A minibinder for a four-helix bundle protein

The target was a four-helix bundle protein from Candidatus Cloacimonadota. All structures and binding effects here were computed, and none was measured.

Target sequence: MMHTDLEVYKASMLLVKHVYELAKDFPHDELWGLTSQMKRAATSIPTNIAEGAGRKSKKELLYFLNVSLGSLSELQTQLDIAVMLDFVKDKQKLEATVNISQSVKRQLLSLIKANDKPDSTV

Starting binder, 84 residues: MDVLERRLNLLRRFADEIKKKFGNTKIERRIREMAKRFEEQYERIDSPREREKFDRHVKDREESNRSLFKFIQRVADRRARRRR

The binder sat against the target with three helices. Its Phe14, Phe22, Ile27, Phe71 and Val75 covered a hydrophobic patch formed by target Ile81, Met84, Leu85 and Phe87, while its Lys26 and Arg30 paired with target Asp80. Its Phe54 rested on target Tyr63, and its Lys53 lay near target Arg55. Below, residues belong to the binder unless marked as the target's, and "the parent" is the best design at the time.

There was reason to expect that p.Gln41Tyr, p.Arg44Asn, p.Ser64Arg and p.Phe71Arg together weakened binding. Tyr41 reached target Tyr63, but Asn44 lost the salt bridge to target Asp116. Arg64 paired with target Glu74 while crowding the positive target Arg40, and Arg71 left target Leu85 and Phe87 for Glu30. The new charge pairs apparently did not repay these costs.

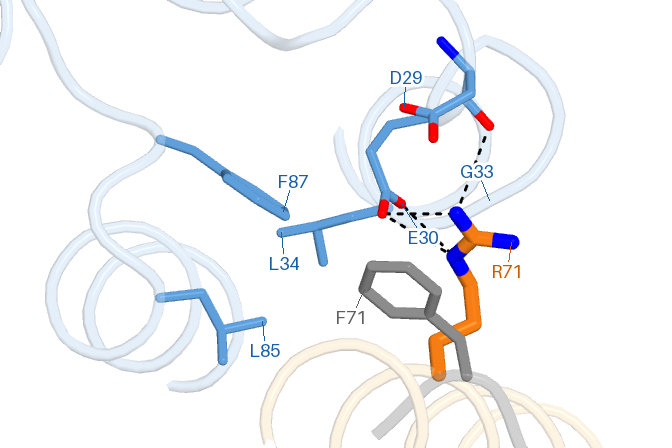
p.Phe71Arg near target Glu30, Leu85 and Phe87, with the old side chain gray, the new one orange and target residues blue. Here and below, any dashes link polar atoms that lie close in one sampled model; the text goes by what most predictions agree on, which may be fewer bonds.

Introduced alone, p.Lys53His gave a greatly improved predicted affinity. Lysine had held a positive charge near target Arg55. The mostly neutral histidine ring instead hydrogen-bonded to target Tyr63 and lay against it and target Phe64. Ile45 and Glu50 also closed on that tyrosine, although Arg44 lost its salt bridge. Replacing repulsion with a snug polar contact probably explained the gain, and this design became the parent.

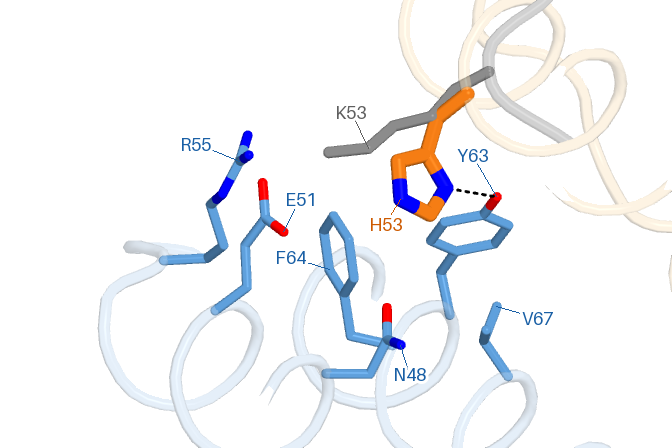
p.Lys53His near target Arg55, Tyr63 and Phe64.

Of the parent and the design with p.Gln41Leu, p.His53Arg, p.Arg61Ala and p.Phe71Leu, the better predicted binder was the parent, by far. Arg53 found target Glu51, but abandoned target Tyr63 and Phe64 and brought positive charge back beside target Arg55, plausibly undoing the earlier gain. Ala61 lost the salt bridge to target Glu74, while both new leucines made hydrophobic contacts.

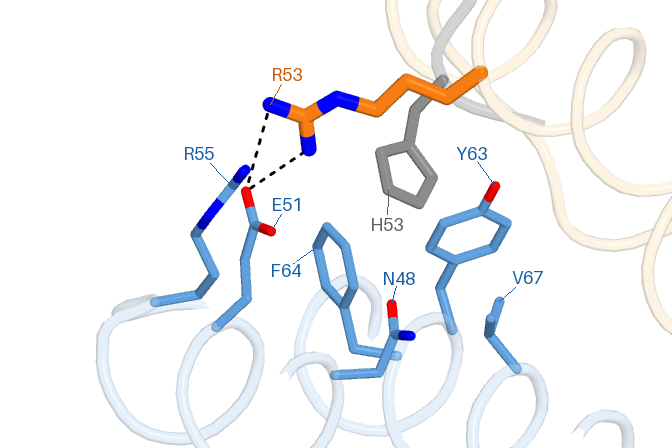
p.His53Arg near target Glu51, Arg55, Tyr63 and Phe64.

Honestly, p.Phe71Leu alone looked like a wash in the predictions. Leucine kept target Leu85 and let go of target Phe87, while Leu68 picked up target Ile81. A smaller hydrophobic side chain seemed sufficient, but the parent kept its phenylalanine.

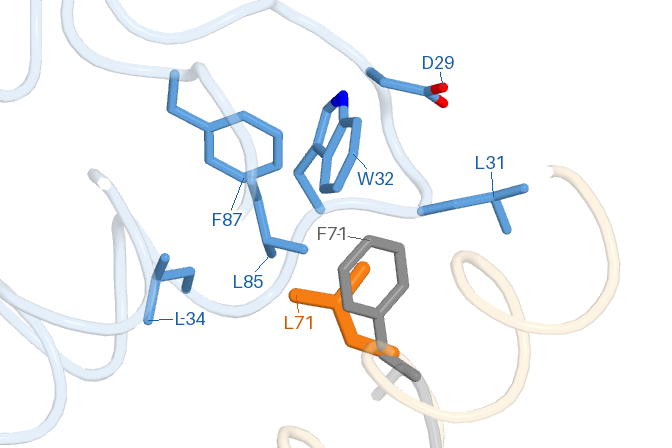
p.Phe71Leu near target Leu34, Leu85 and Phe87.

The design with p.Arg30Gly, p.Arg37Pro, p.Ser64Arg and p.Phe71Pro was entered as a large predicted regression. It could not be placed reliably on the target. The mutations removed side chains that had engaged target Asp80, Ser73, Gln37 and Leu85, among others. Proline lacks the backbone hydrogen a helix needs, so putting it into both the second and third helices may have distorted the binder.

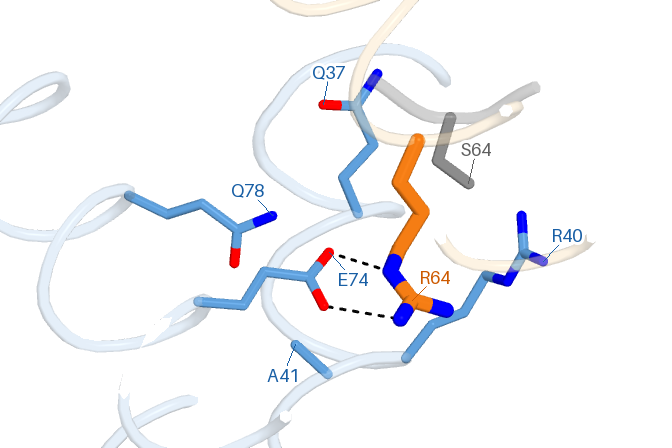
p.Ser64Arg near target Gln37, Arg40 and Glu74.

Under p.Ile27Leu, p.Arg37Lys, p.Glu50Trp and p.Arg79Leu, the predicted affinity moved downward. Leu27 kept its place on the hydrophobic patch, and Trp50 spread over target Glu60, Tyr63 and Phe64. However, Lys37 lost the hydrogen bond to target Ser73, Leu79 lost the one to the backbone of target Leu85, and Lys26 parted from target Asp80. These polar losses may have outweighed the added packing.

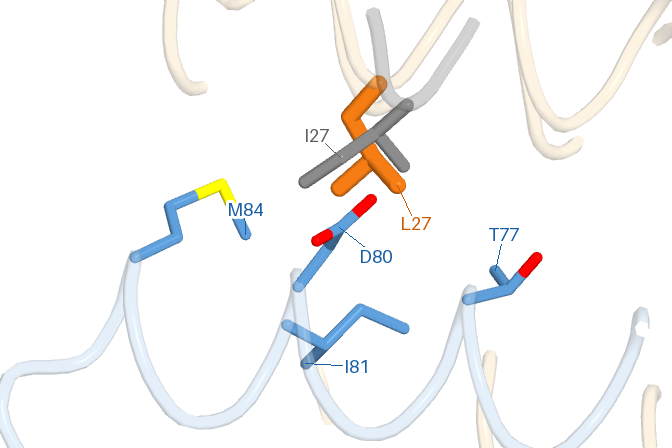
p.Ile27Leu near target Thr77, Asp80, Ile81 and Met84.

There was reason to expect that p.Arg30Asp, p.Gln41Ser, p.Ile45Leu and p.Phe71Trp made binding much weaker. Ser41 hydrogen-bonded to target Asn66, Leu45 stayed on target Tyr63, and Trp71 extended to target Glu30 and Leu34. Asp30 turned the salt bridge with target Asp80 into a meeting of negative charges. That was the likeliest cause, though it was not tested alone.

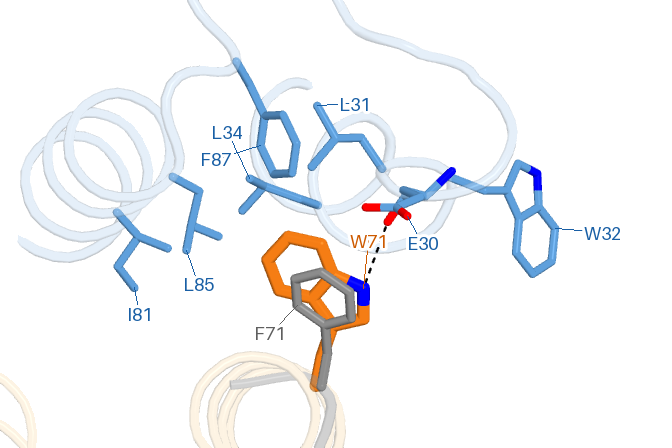
p.Phe71Trp near target Glu30, Leu34, Leu85 and Phe87.

Introduced into the parent, p.Phe14Pro compromised the predicted affinity. The contact with target Ile81 disappeared, and Leu68 shifted there from target Leu34. Either the lost contact or the strain of a proline in the first helix could have been responsible.

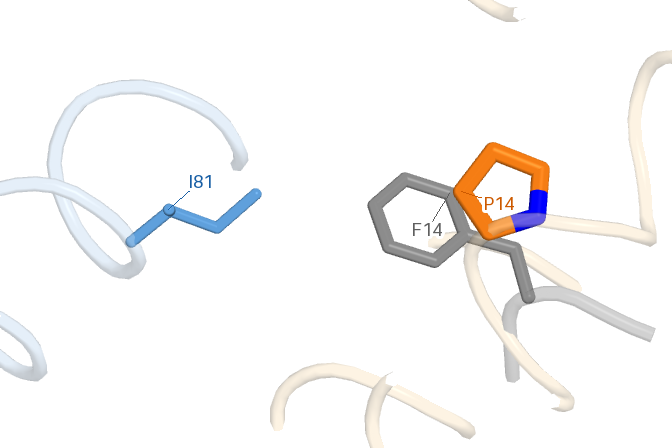
p.Phe14Pro near target Ile81.

Between the parent and the design with p.Arg7Tyr, p.Phe14Glu, p.Phe22Tyr and p.His57Thr, neither was the better predicted binder. Tyr7, Glu14 and Thr57 gave up target Glu74, Ile81 and Val67, respectively, and Tyr22 held target Met84 but not Leu85. In possible compensation, His53 took over target Val67 and Ile72 reached target Ile81. Since Phe14 could be spared here, the earlier proline had more likely harmed the helix.

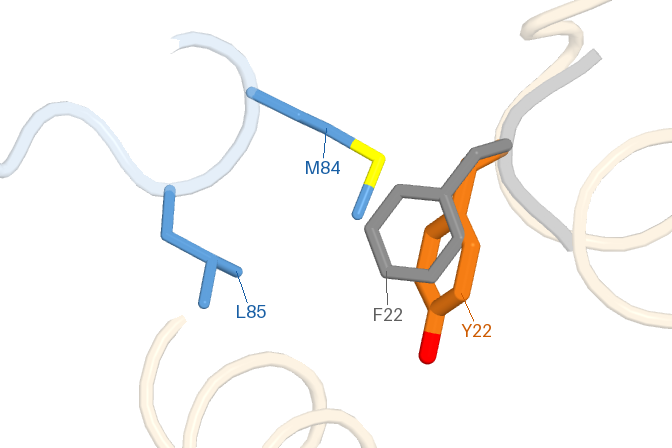
p.Phe22Tyr near target Met84 and Leu85.

Frankly, p.Ser64Ala looked like a computed draw. Serine had hydrogen-bonded to target Gln37 and Arg40, which alanine only grazed. Those bonds seemed worth little, perhaps because water could replace them or because alanine favors a helix.

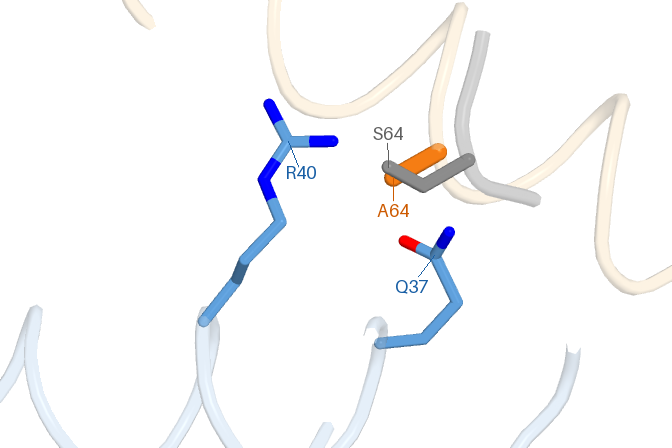
p.Ser64Ala near target Gln37 and Arg40.

The entry for p.Arg7Met, p.Arg30Phe, p.Met34Leu and p.Arg61Tyr was a steep predicted regression from the parent. No dependable binding arrangement emerged. In the parent, Arg7 and Arg61 had paired with target Glu74, Arg30 had paired with target Asp80, and Met34 had lain on target Ser73 and Glu74. Exchanging all these arginines for bulky uncharged residues probably suited this acidic stretch poorly.

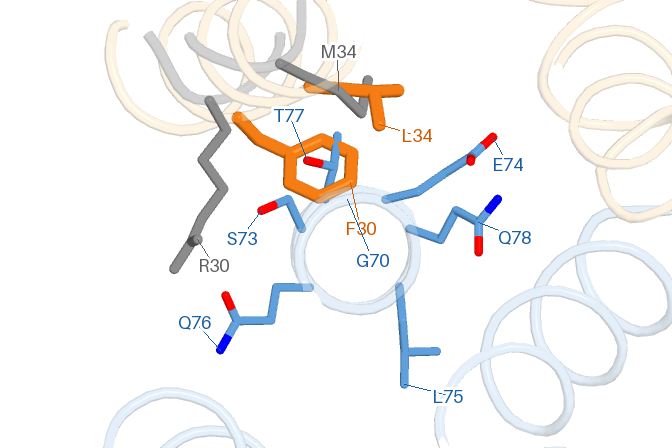
p.Arg30Phe and p.Met34Leu, laid onto the parent's pose, near target Ser73, Glu74, Gln76 and Thr77.

Under p.Ile31Thr, the predicted affinity stayed about level. Isoleucine had rested on target Thr77, which the smaller threonine merely brushed. Phe22 lost target Leu85 while Leu68 gained target Ile81. The contact at position 31 appeared to contribute little.

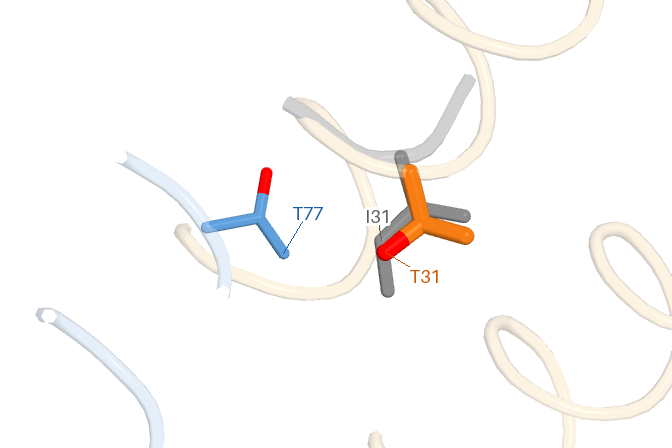
p.Ile31Thr near target Thr77.

There were grounds to expect that p.Phe22Leu, p.Phe54Arg, p.Ile72His and p.Val75Asn weakened binding greatly. The design found no trustworthy position on the target. Phe54 had covered target Tyr63, and the other residues had sat on or beside target Met84 and Leu85. Putting polar side chains at both ends of the interface may have disrupted both hydrophobic anchors at once.

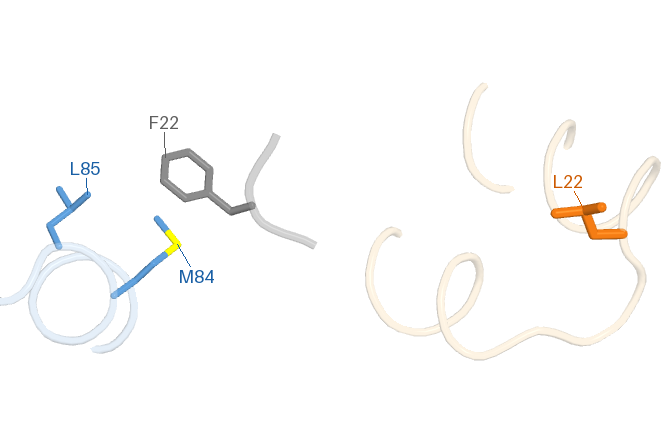
p.Phe22Leu, laid onto the parent's pose, near target Met84 and Leu85.

Introduced together, p.Arg30Gly, p.Glu50Leu, p.Arg56Ala and p.Asp60Glu improved the predicted affinity. Leu50 lay against target Tyr63 and Glu60, plausibly a better neighbor for a ring and an acid than glutamate had been. Arg44 regained target Asp116. Gly30 gave up the salt bridge to target Asp80, Glu60 gave up the one to target Arg40, and position 56 remained out of contact. No single mutation could be credited, but Arg30 was evidently dispensable in this setting. The design became the parent.

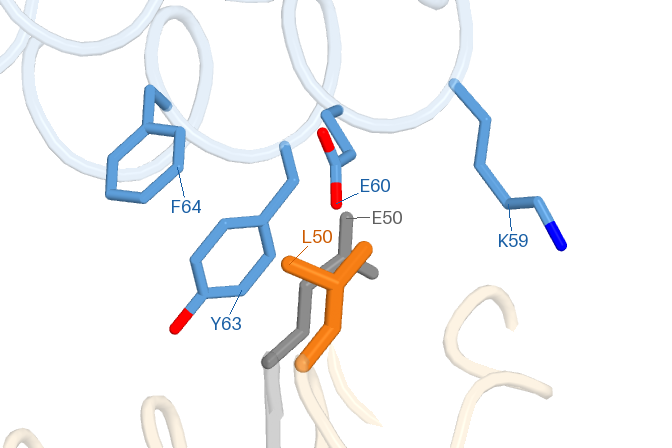
p.Glu50Leu near target Lys59, Glu60, Tyr63 and Phe64.

Of the new parent and its p.Arg37Val variant, the parent was the better predicted binder. The long arginine side chain had reached target Leu69, whereas valine made no lasting contact. Valine was probably too short, and its branched shape also suits helices less well.

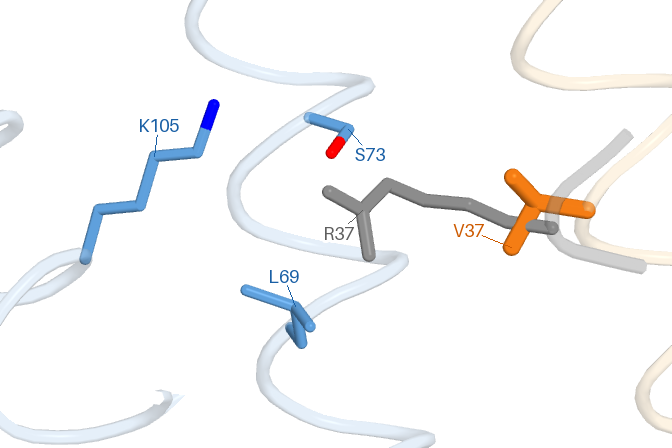
p.Arg37Val near target Leu69 and Ser73.

Honestly, p.His53Asn looked like a predicted wash. Asparagine kept the hydrogen bond and close contact with target Tyr63 but lost target Phe64. This suggested that an uncharged hydrogen-bonding side chain mattered more than the ring itself. His53 was retained.

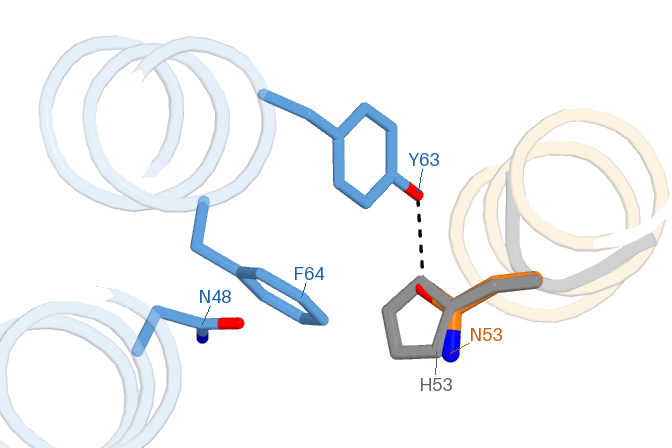
p.His53Asn near target Asn48, Tyr63 and Phe64.

The design with p.Lys26Arg, p.Ile27Val, p.Arg61Ser and p.Ile72Val was entered as a predicted improvement. Arg26 kept the salt bridge to target Asp80, and Val27 kept its contacts with target Asp80, Ile81 and Met84. Ser61 replaced a salt bridge to target Glu74 with a hydrogen bond, and Val72 stayed at the margin. Ile18 reached target Met84, and Val75 took up target Leu85 as Phe71 left it. Smaller side chains may have allowed a closer fit, but the contacts did not clearly explain the gain. These mutations were kept.

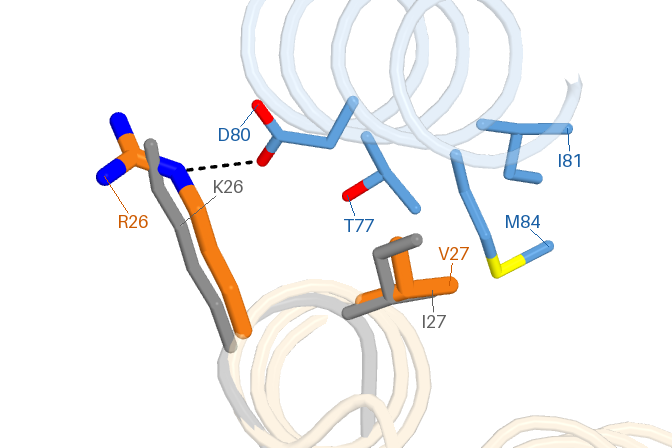
p.Ile27Val and p.Lys26Arg near target Thr77, Asp80, Ile81 and Met84.

That design was the best overall, with a confidently modelled interface and far better predicted binding than the start. It carried p.Lys26Arg, p.Ile27Val, p.Arg30Gly, p.Glu50Leu, p.Lys53His, p.Arg56Ala, p.Asp60Glu, p.Arg61Ser and p.Ile72Val.

Final binder: MDVLERRLNLLRRFADEIKKKFGNTRVERGIREMAKRFEEQYERIDSPRLREHFDAHVKESEESNRSLFKFVQRVADRRARRRR

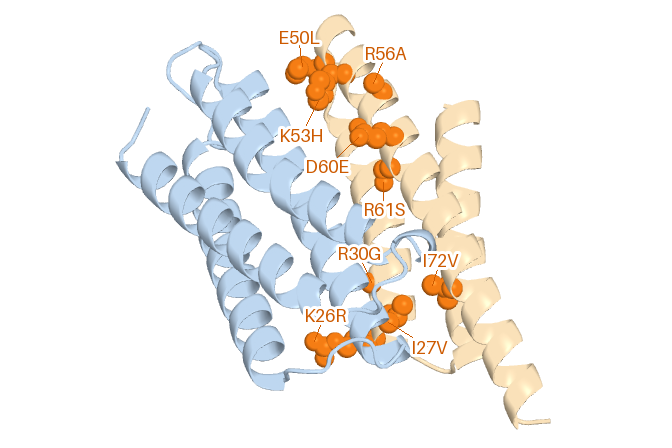
The final complex, with the target pale blue, the binder pale orange and side chains that differ from the start as orange spheres.

The predictions favored a binder anchored at two sites. Around target Tyr63 and Phe64, the clearest preference was an uncharged hydrogen-bonding residue at position 53, histidine or asparagine, flanked in the best design by hydrophobic Ile45, Leu50 and Phe54. On target Ile81, Met84, Leu85 and Phe87, the favored designs had largely hydrophobic side chains at positions 22, 27, 68, 71 and 75, with leucine serving as well as phenylalanine at 71. They also kept a positive residue at 26 for target Asp80, a long arginine at 37 for target Leu69 and Ser73, and a polar partner at 61 for target Glu74. Positions 31 and 64 tolerated smaller side chains.

The predictions argued against positive charge at position 53 beside target Arg55, proline within the helices, and valine at 37. On the weaker evidence of combined mutations, they also argued against an acid facing target Asp80, arginine at 64 beside target Arg40, bulky uncharged residues across the acidic stretch, and polar replacements at positions 54, 71 and 75.